Scientist: The target is a GIY-YIG domain-containing protein from Opitutae: MYFVYILVCAVTGRSYVGHTDHLIRRYRLHCEGGTRTTREKLLQPYVAHWELFPSRAAAMHRERYFKAGSGHRVRQDIVAASRHAFGPLG

The starting binder is a nanobody, numbered sequentially rather than by an antibody scheme: QVQLVESGGGLVQAGGSLRLSCAASGFTSRIKQMGWYRQAPGKEREFVAAIIVVDDGPYYADSVKGRFTISRDNAKNTVYLQMNSLKPEDTAVYYCAVAAPRPGSGPGPEFYWGQGTQVTVSS

This is the structural model for those sequences.
């Protein structure tokens, strides 16, 4: 099983899309600043969204969808909904 | 208490069709994904199809693509599997599967399984 996930910076609302075979381990790595993205762009990340796939290829395809223009609206809606639930007004 | 109730299984001749249903109840968190897995005797449980709730995006195993269609009824929290052009190789116990956030804890997923419904395709 592979995850596609969206992290959101609680402070800025910036988001990151990735894939992993172990969501909790990967999330902890992001929180500890062990990835370049979290050291540079994502302070205090939270997991806004995840999806499950039977293969890495399928997860990578969905990850590209969220990163590309075709999935951008769905990604924006997910991020906005998560900020409403977890943000200062929330 | 979470419940997944499958129905629609049975015996059908090759080339025939069946429609499986799975009604989900008792979830306190928003369901993220609904789908179907199957297990033939002596084999590992394998993925069949899933629907991603956020955009109703369907996803299929290569072995069933073009023959099976997954759909859901959001109002009833129910997922369906329309199985057409059935083959003897489709004979298995079919399990409803739901992925949702674990109640009361962090964002991690929890998987929920139905009891299964038998599909037997005779030649």
């Amino acid at each position: 099983m592979y995850f596609v996930y969206i992290l959101v910076c609680a402070v800025t609302g910036r988001s990151y899309v990735g894939h992993t075979d172990h969501l909790i381990r990967r999330y902890r790595l992001h929180c500890e600043g062990g990835t370049r993205t979290t050291r540079e762009k994502l302070l205090q990340p939270y997991v806004a969204h995840w999806e499950l796939f039977p293969s890495r290829a399928a997860a990578m395809h969905r990850e590209r969808y969220f990163k590309a223009g075709s999935g951008h609206r769905v990604r924006q809606d997910i991020v906005a909904a998560s900020r409403h639930a977890f943000g200062p007004l929330g | 208490q979470v419940q997944l109730v499958e129905s629609g299984g049975g015996l059908v001749q090759a080339g025939g069709s069946l429609r499986l249903s799975c009604a989900a109840s008792g979830f306190t968190s928003r369901i993220k994904q609904m789908g179907w897995y199957r297990q033939a005797p002596g084999k590992e449980r394998e993925f069949v199809a899933a629907i991603i709730v956020v955009d109703d995006g369907p996803y299929y195993a290569d072995s069933v693509k073009g023959r099976f269609t997954i759909s859901r009824d959001n109002a009833k929290n129910t997922v369906y599997l329309q199985m057409n052009s059935l083959k003897p190789e489709d004979t298995a116990v079919y399990y409803c599967a739901v992925a949702a956030p674990r109640p009361g804890s962090g964002p991690g997923p929890e998987f929920y399984w139905g009891q299964g419904t038998q599909v037997t395709v005779s030649s």

Where do they meet?

Colleague: Around the target's strand from H49 to F53. The binder's CDR3 gathers around target W50, CDR1 hydrogen-bonds to the strand, and CDR2 reaches target P54 and the helical residues R62 and I78. All structures and binding effects here are computed, with no experiment to test them. Each step mutates the template, the best binder so far.

Scientist: Take Q to K at position 33, V to S at 54 and F to W at 111. Is the effect on affinity positive, negative or null?

Colleague: Strongly negative, by prediction. In the template, Q33 hydrogen-bonds to the backbone of target L52, V54 rests against target H49 and I78, and F111 against target M1 and L52. The variant cannot be placed reliably, and no single mutation can be blamed.

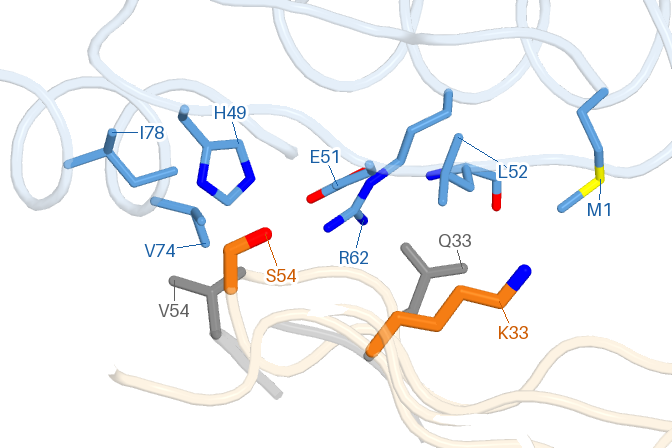
Q to K at 33 and V to S at 54 are overlaid on the template's pose, with old side chains gray, new ones orange, and target residues including H49, L52 and I78 blue. The close-ups each come from a single predicted structure, whose polar contacts are dashed; the discussion ignores those that don't recur across predictions.

Scientist: Tighter or looser after K to F at position 32, Q to Y at 33 and G to M at 108?

Colleague: Predicted to be far looser. Binder K32 hydrogen-bonds to target H49 in the template, while G108 only grazes target I24. No dependable complex emerges. Both steps replace binder Q33, hinting that it matters, but neither isolates it.

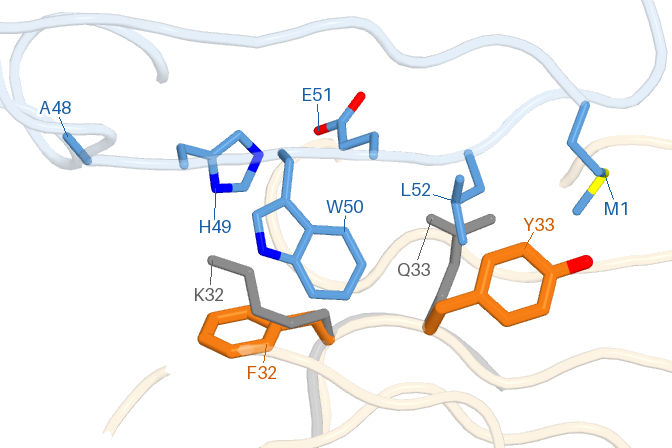
K to F at 32 and Q to Y at 33 are overlaid on the template's pose beside target H49, W50 and L52.

Scientist: Tell me whether Y to K at position 59 leaves binding better or worse.

Colleague: Much worse in the prediction. This CDR2 ring lies against target F53 and P54. The variant's placement is uncertain, but a flexible, charged lysine probably covers that nonpolar patch poorly.

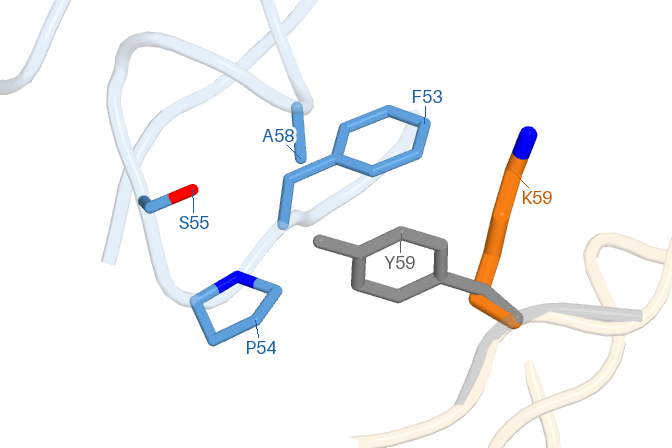
Y to K at 59 is overlaid on the template's pose beside target F53 and P54.

Scientist: Are V to P at position 54, Y to T at 59 and A to L at 100 likely to strengthen binding?

Colleague: No, they are expected to weaken it greatly. Binder A100 hardly meets target W50, but V54 and Y59 both supply packing. Losing the ring again may contribute, though there is no trustworthy structure to check.

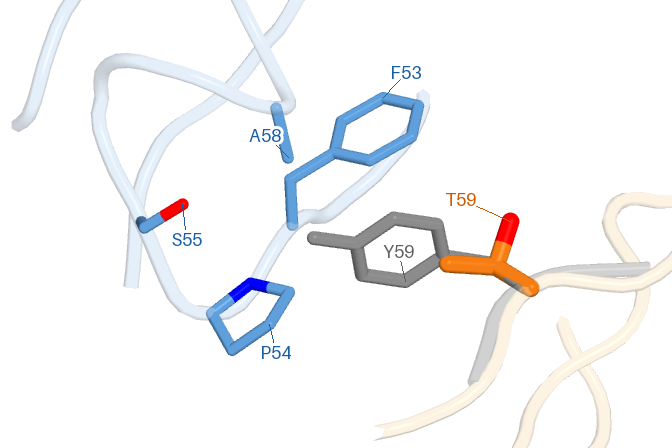
Y to T at 59 is overlaid on the template's pose near target F53, P54 and A58.

Scientist: How does K to F at position 32 alone stack up against the template?

Colleague: Roughly level in predicted binding, so K32 stays. Phenylalanine gives up the hydrogen bond to target H49 but lies against both H49 and W50. Elsewhere, binder P107 loses its backbone hydrogen bond to target W50, while binder V54, P109 and F111 gain packing. These changes may cancel.

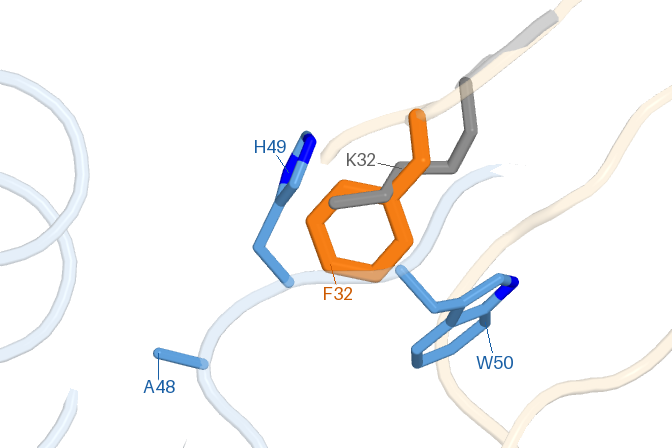
K to F at 32 is shown with target H49 and W50.

Scientist: Is the effect of P to A at position 101 positive, negative or null?

Colleague: Positive for predicted affinity, and A101 enters the template. The contacts don't explain it: proline rests on target W50, alanine only brushes it, and binder P107 loses its backbone bond there. Perhaps removing proline's constraint lets CDR3 settle differently.

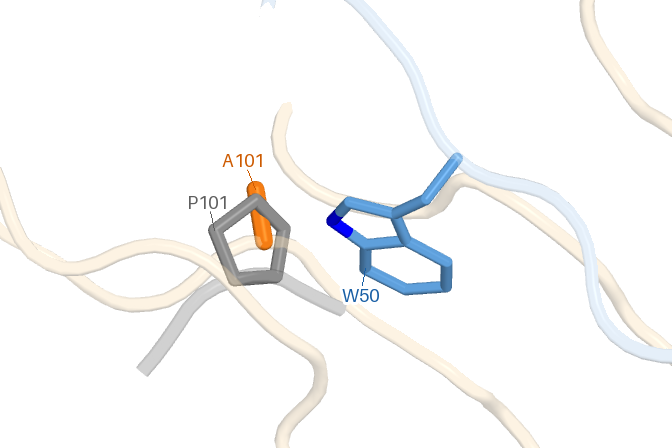
P to A at 101 is shown with target W50.

Scientist: Tighter or looser after G to S at position 57, G to Y at 106 and P to V at 107?

Colleague: Tighter, as modelled, and all three carry forward. Neither glycine has a steady contact, whereas S57 in CDR2 hydrogen-bonds to target R62 and Y106 in CDR3 covers target Y27 and V47. The tyrosine takes that patch over from binder P107, leaving V107 without a steady partner. Binder K32 also gains a bond to target W50's backbone, and A101 settles against that residue. The credit can't be divided.

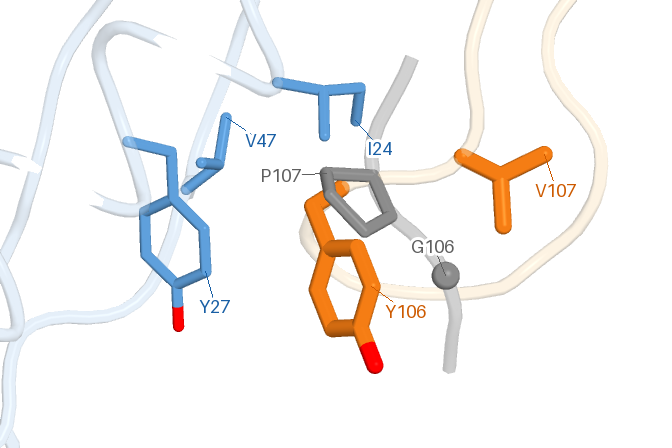
G to Y at 106 and P to V at 107 are shown with target I24, Y27 and V47.

Scientist: Does I to Y at position 52 leave binding better or worse?

Colleague: Better, by prediction, making this the template. Tyrosine keeps isoleucine's packing against target E51 and F53 and adds a hydrogen bond to target L52's backbone, plausibly fastening CDR2 to the strand. That apparently outweighs some costs: binder D55 nears the like-charged target E51, Y59 trades target F53 for A58, and K32 loses its new backbone bond.

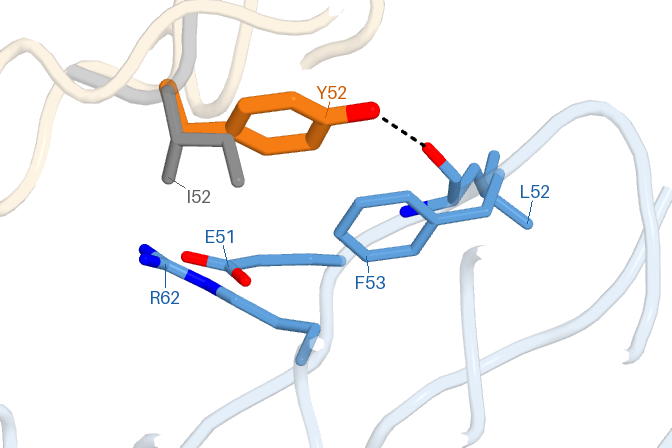
I to Y at 52 is shown with target E51, L52 and F53.

Scientist: Is Y to R at position 52 likely to strengthen binding?

Colleague: No, predicted binding falls sharply. Arginine keeps the packing and forms a salt bridge with target E51, but loses the backbone bond and brings positive charge close to target R62. The salt bridge seemingly cannot repay those costs.

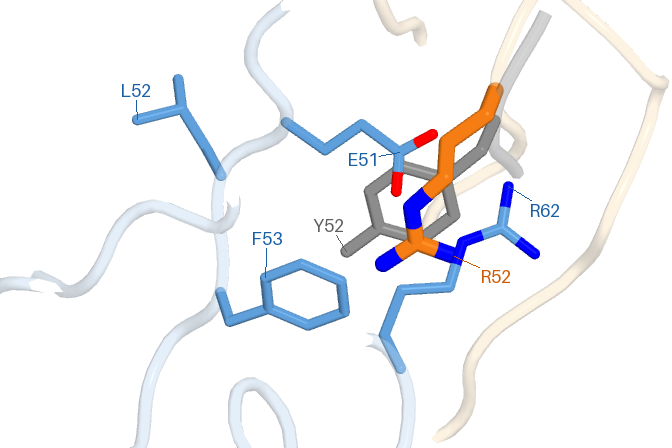
Y to R at 52 is shown with target E51, L52 and R62.

Scientist: How does a variant with K to M at position 32, D to Y at 55 and P to W at 109 compare?

Colleague: Far behind in predicted binding. Template D55 forms a salt bridge with target R62 and a hydrogen bond with Y65, while binder P109 nestles against target F3, W50 and L52. Losing that charge, crowding the proline's site or dropping K32's bond to target H49 could each hurt, but the new geometry is unresolved.

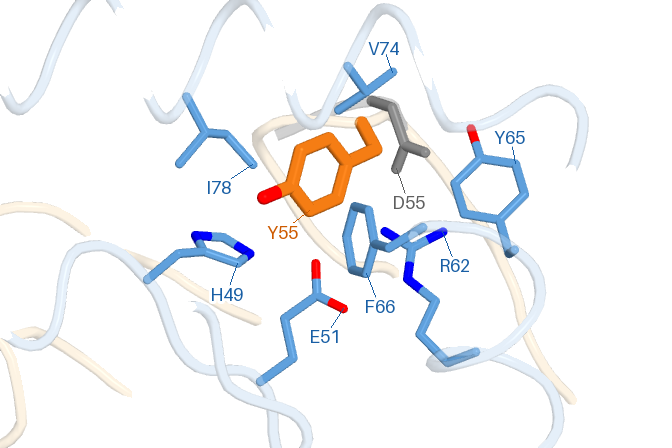
D to Y at 55 is overlaid on the template's pose near target R62, Y65 and V74.

Scientist: Positive, negative or null for A to K at position 100, A to P at 101 and G to L at 108?

Colleague: Essentially null for predicted affinity, so the template stands. Position 100 still skims target W50, and 101 still leans on it. Binder L108 reaches target I24, and V107 replaces Y106 on target L23 and I24, suggesting contacts are mostly redistributed.

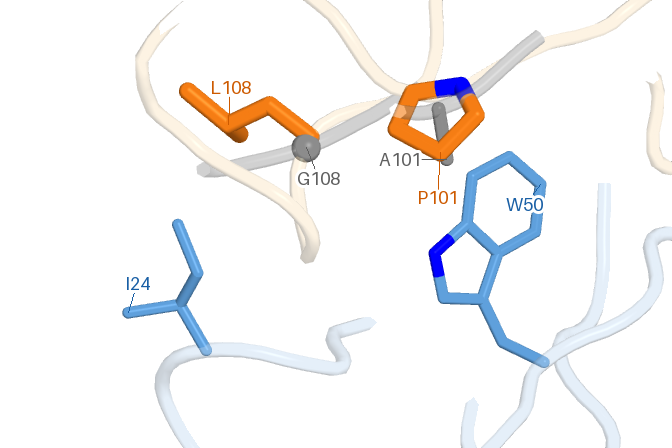
A to P at 101 and G to L at 108 are shown with target I24 and W50.

Scientist: Tighter or looser after S to D at position 105?

Colleague: Neither, really, in the prediction, and S105 stays. Neither side chain engages the target steadily, which probably explains why the charge is tolerated.

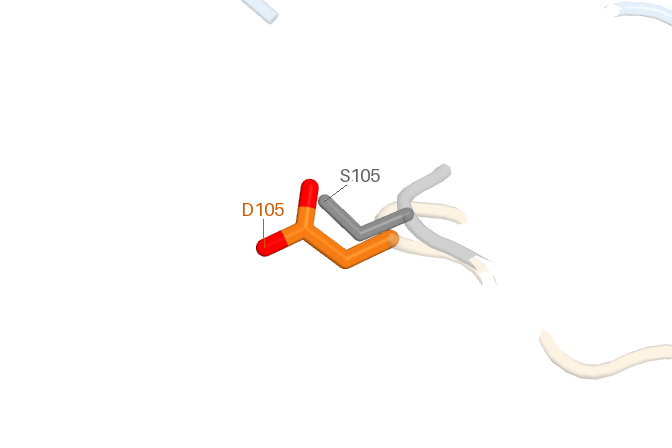
S to D at 105 is shown with no target residue near enough to draw.

Scientist: Tell me whether A to P at position 101 alone is better or worse.

Colleague: Neither; predicted binding is about equal, and A101 stays. Both residues contact target W50, though with proline, binder Y106 loses its packing on target L23, I24 and W50. Alanine's earlier advantage may depend on the surrounding loop, which now differs.

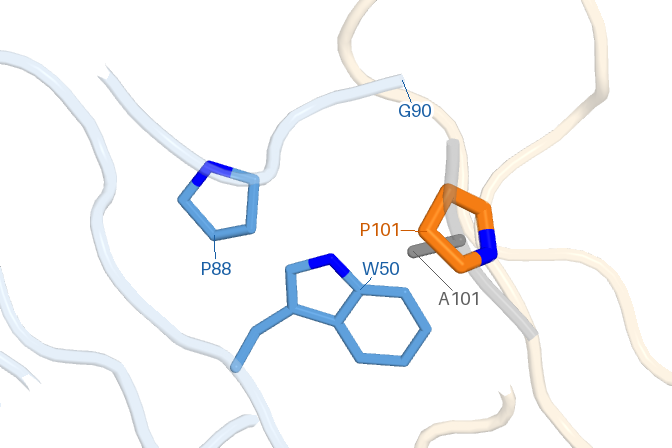
A to P at 101 is shown with target W50, P88 and G90.

Scientist: Are Y to R at position 52, Y to V at 59 and A to L at 99 likely to strengthen binding?

Colleague: No, a large loss is predicted, with no reliable pose. Arginine repeats a costly mutation, valine removes the ring lying on target P54 and A58, and leucine might crowd target W50 where alanine fits.

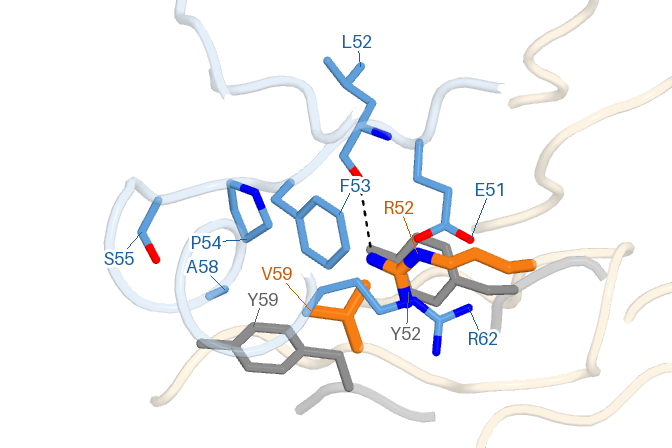
Y to R at 52 and Y to V at 59 are shown with target E51, F53, P54 and A58.

Scientist: How does Y to F at position 52 stack up?

Colleague: Far behind the template in computed binding. The ring still meets target E51 and F53, but without the hydroxyl, the bond to target L52's backbone disappears. Even easing the repulsion between binder D55 and target E51 doesn't compensate, which points to that bond as tyrosine's advantage.

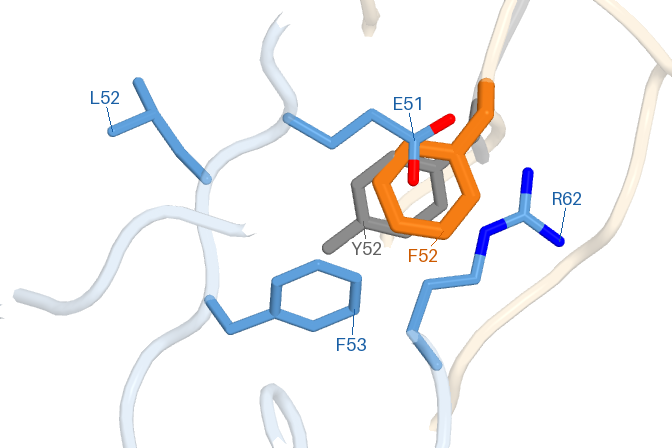
Y to F at 52 is shown with target E51, L52 and F53.

Scientist: Is the effect of Y to M at position 52, V to K at 54 and F to L at 111 positive, negative or null?

Colleague: Predicted to be strongly negative. The variant has no convincing placement, so the reasons are inferred. Methionine lacks tyrosine's hydroxyl, lysine puts charge where valine meets target H49, V74 and I78, and leucine replaces the ring against target L52.

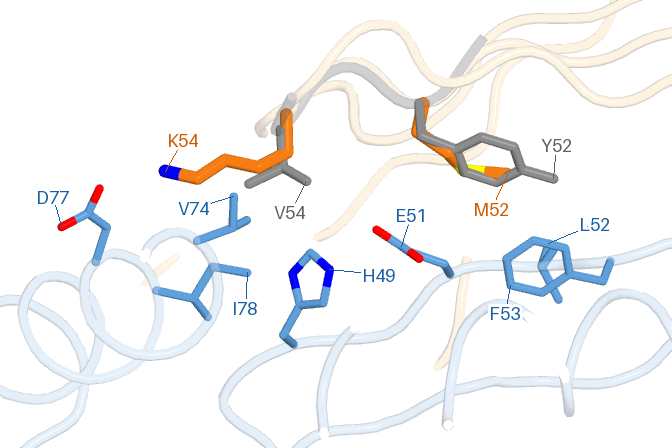
Y to M at 52 and V to K at 54 are shown with target E51, F53, V74 and I78.

Scientist: Which design is best overall?

Colleague: The one carrying Y52, S57, A101, Y106 and V107. It has a confidently modelled interface and is predicted to bind far better than the start: QVQLVESGGGLVQAGGSLRLSCAASGFTSRIKQMGWYRQAPGKEREFVAAIYVVDDSPYYADSVKGRFTISRDNAKNTVYLQMNSLKPEDTAVYYCAVAAARPGSYVGPEFYWGQGTQVTVSS

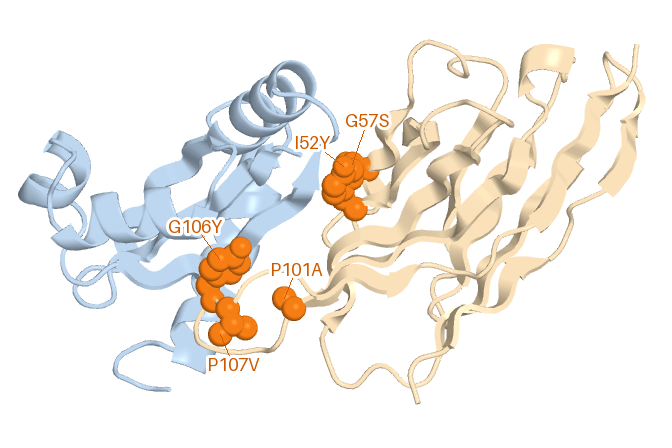
The final complex shows the target in pale blue, the binder in pale orange and the mutated side chains as orange spheres.

Scientist: So what does this target want from a binder?

Colleague: The predictions favor hydrogen bonds to its strand backbone, surrounded by nonpolar packing. The clearest preferences are tyrosine at binder position 52, bonding to target L52, and tyrosine over lysine at 59, beside target P54. Binder Q33, nonpolar V54, acidic D55, polar S57, compact A99 and P109, and aromatic Y106 and F111 look worth keeping, though their evidence comes from combined mutations. Alanine at 101 helps or is neutral, depending on context, while 32 tolerates phenylalanine and 105 aspartate. Avoid positive charge at 52 or 59, and don't assume a ring at 52 suffices without its hydroxyl.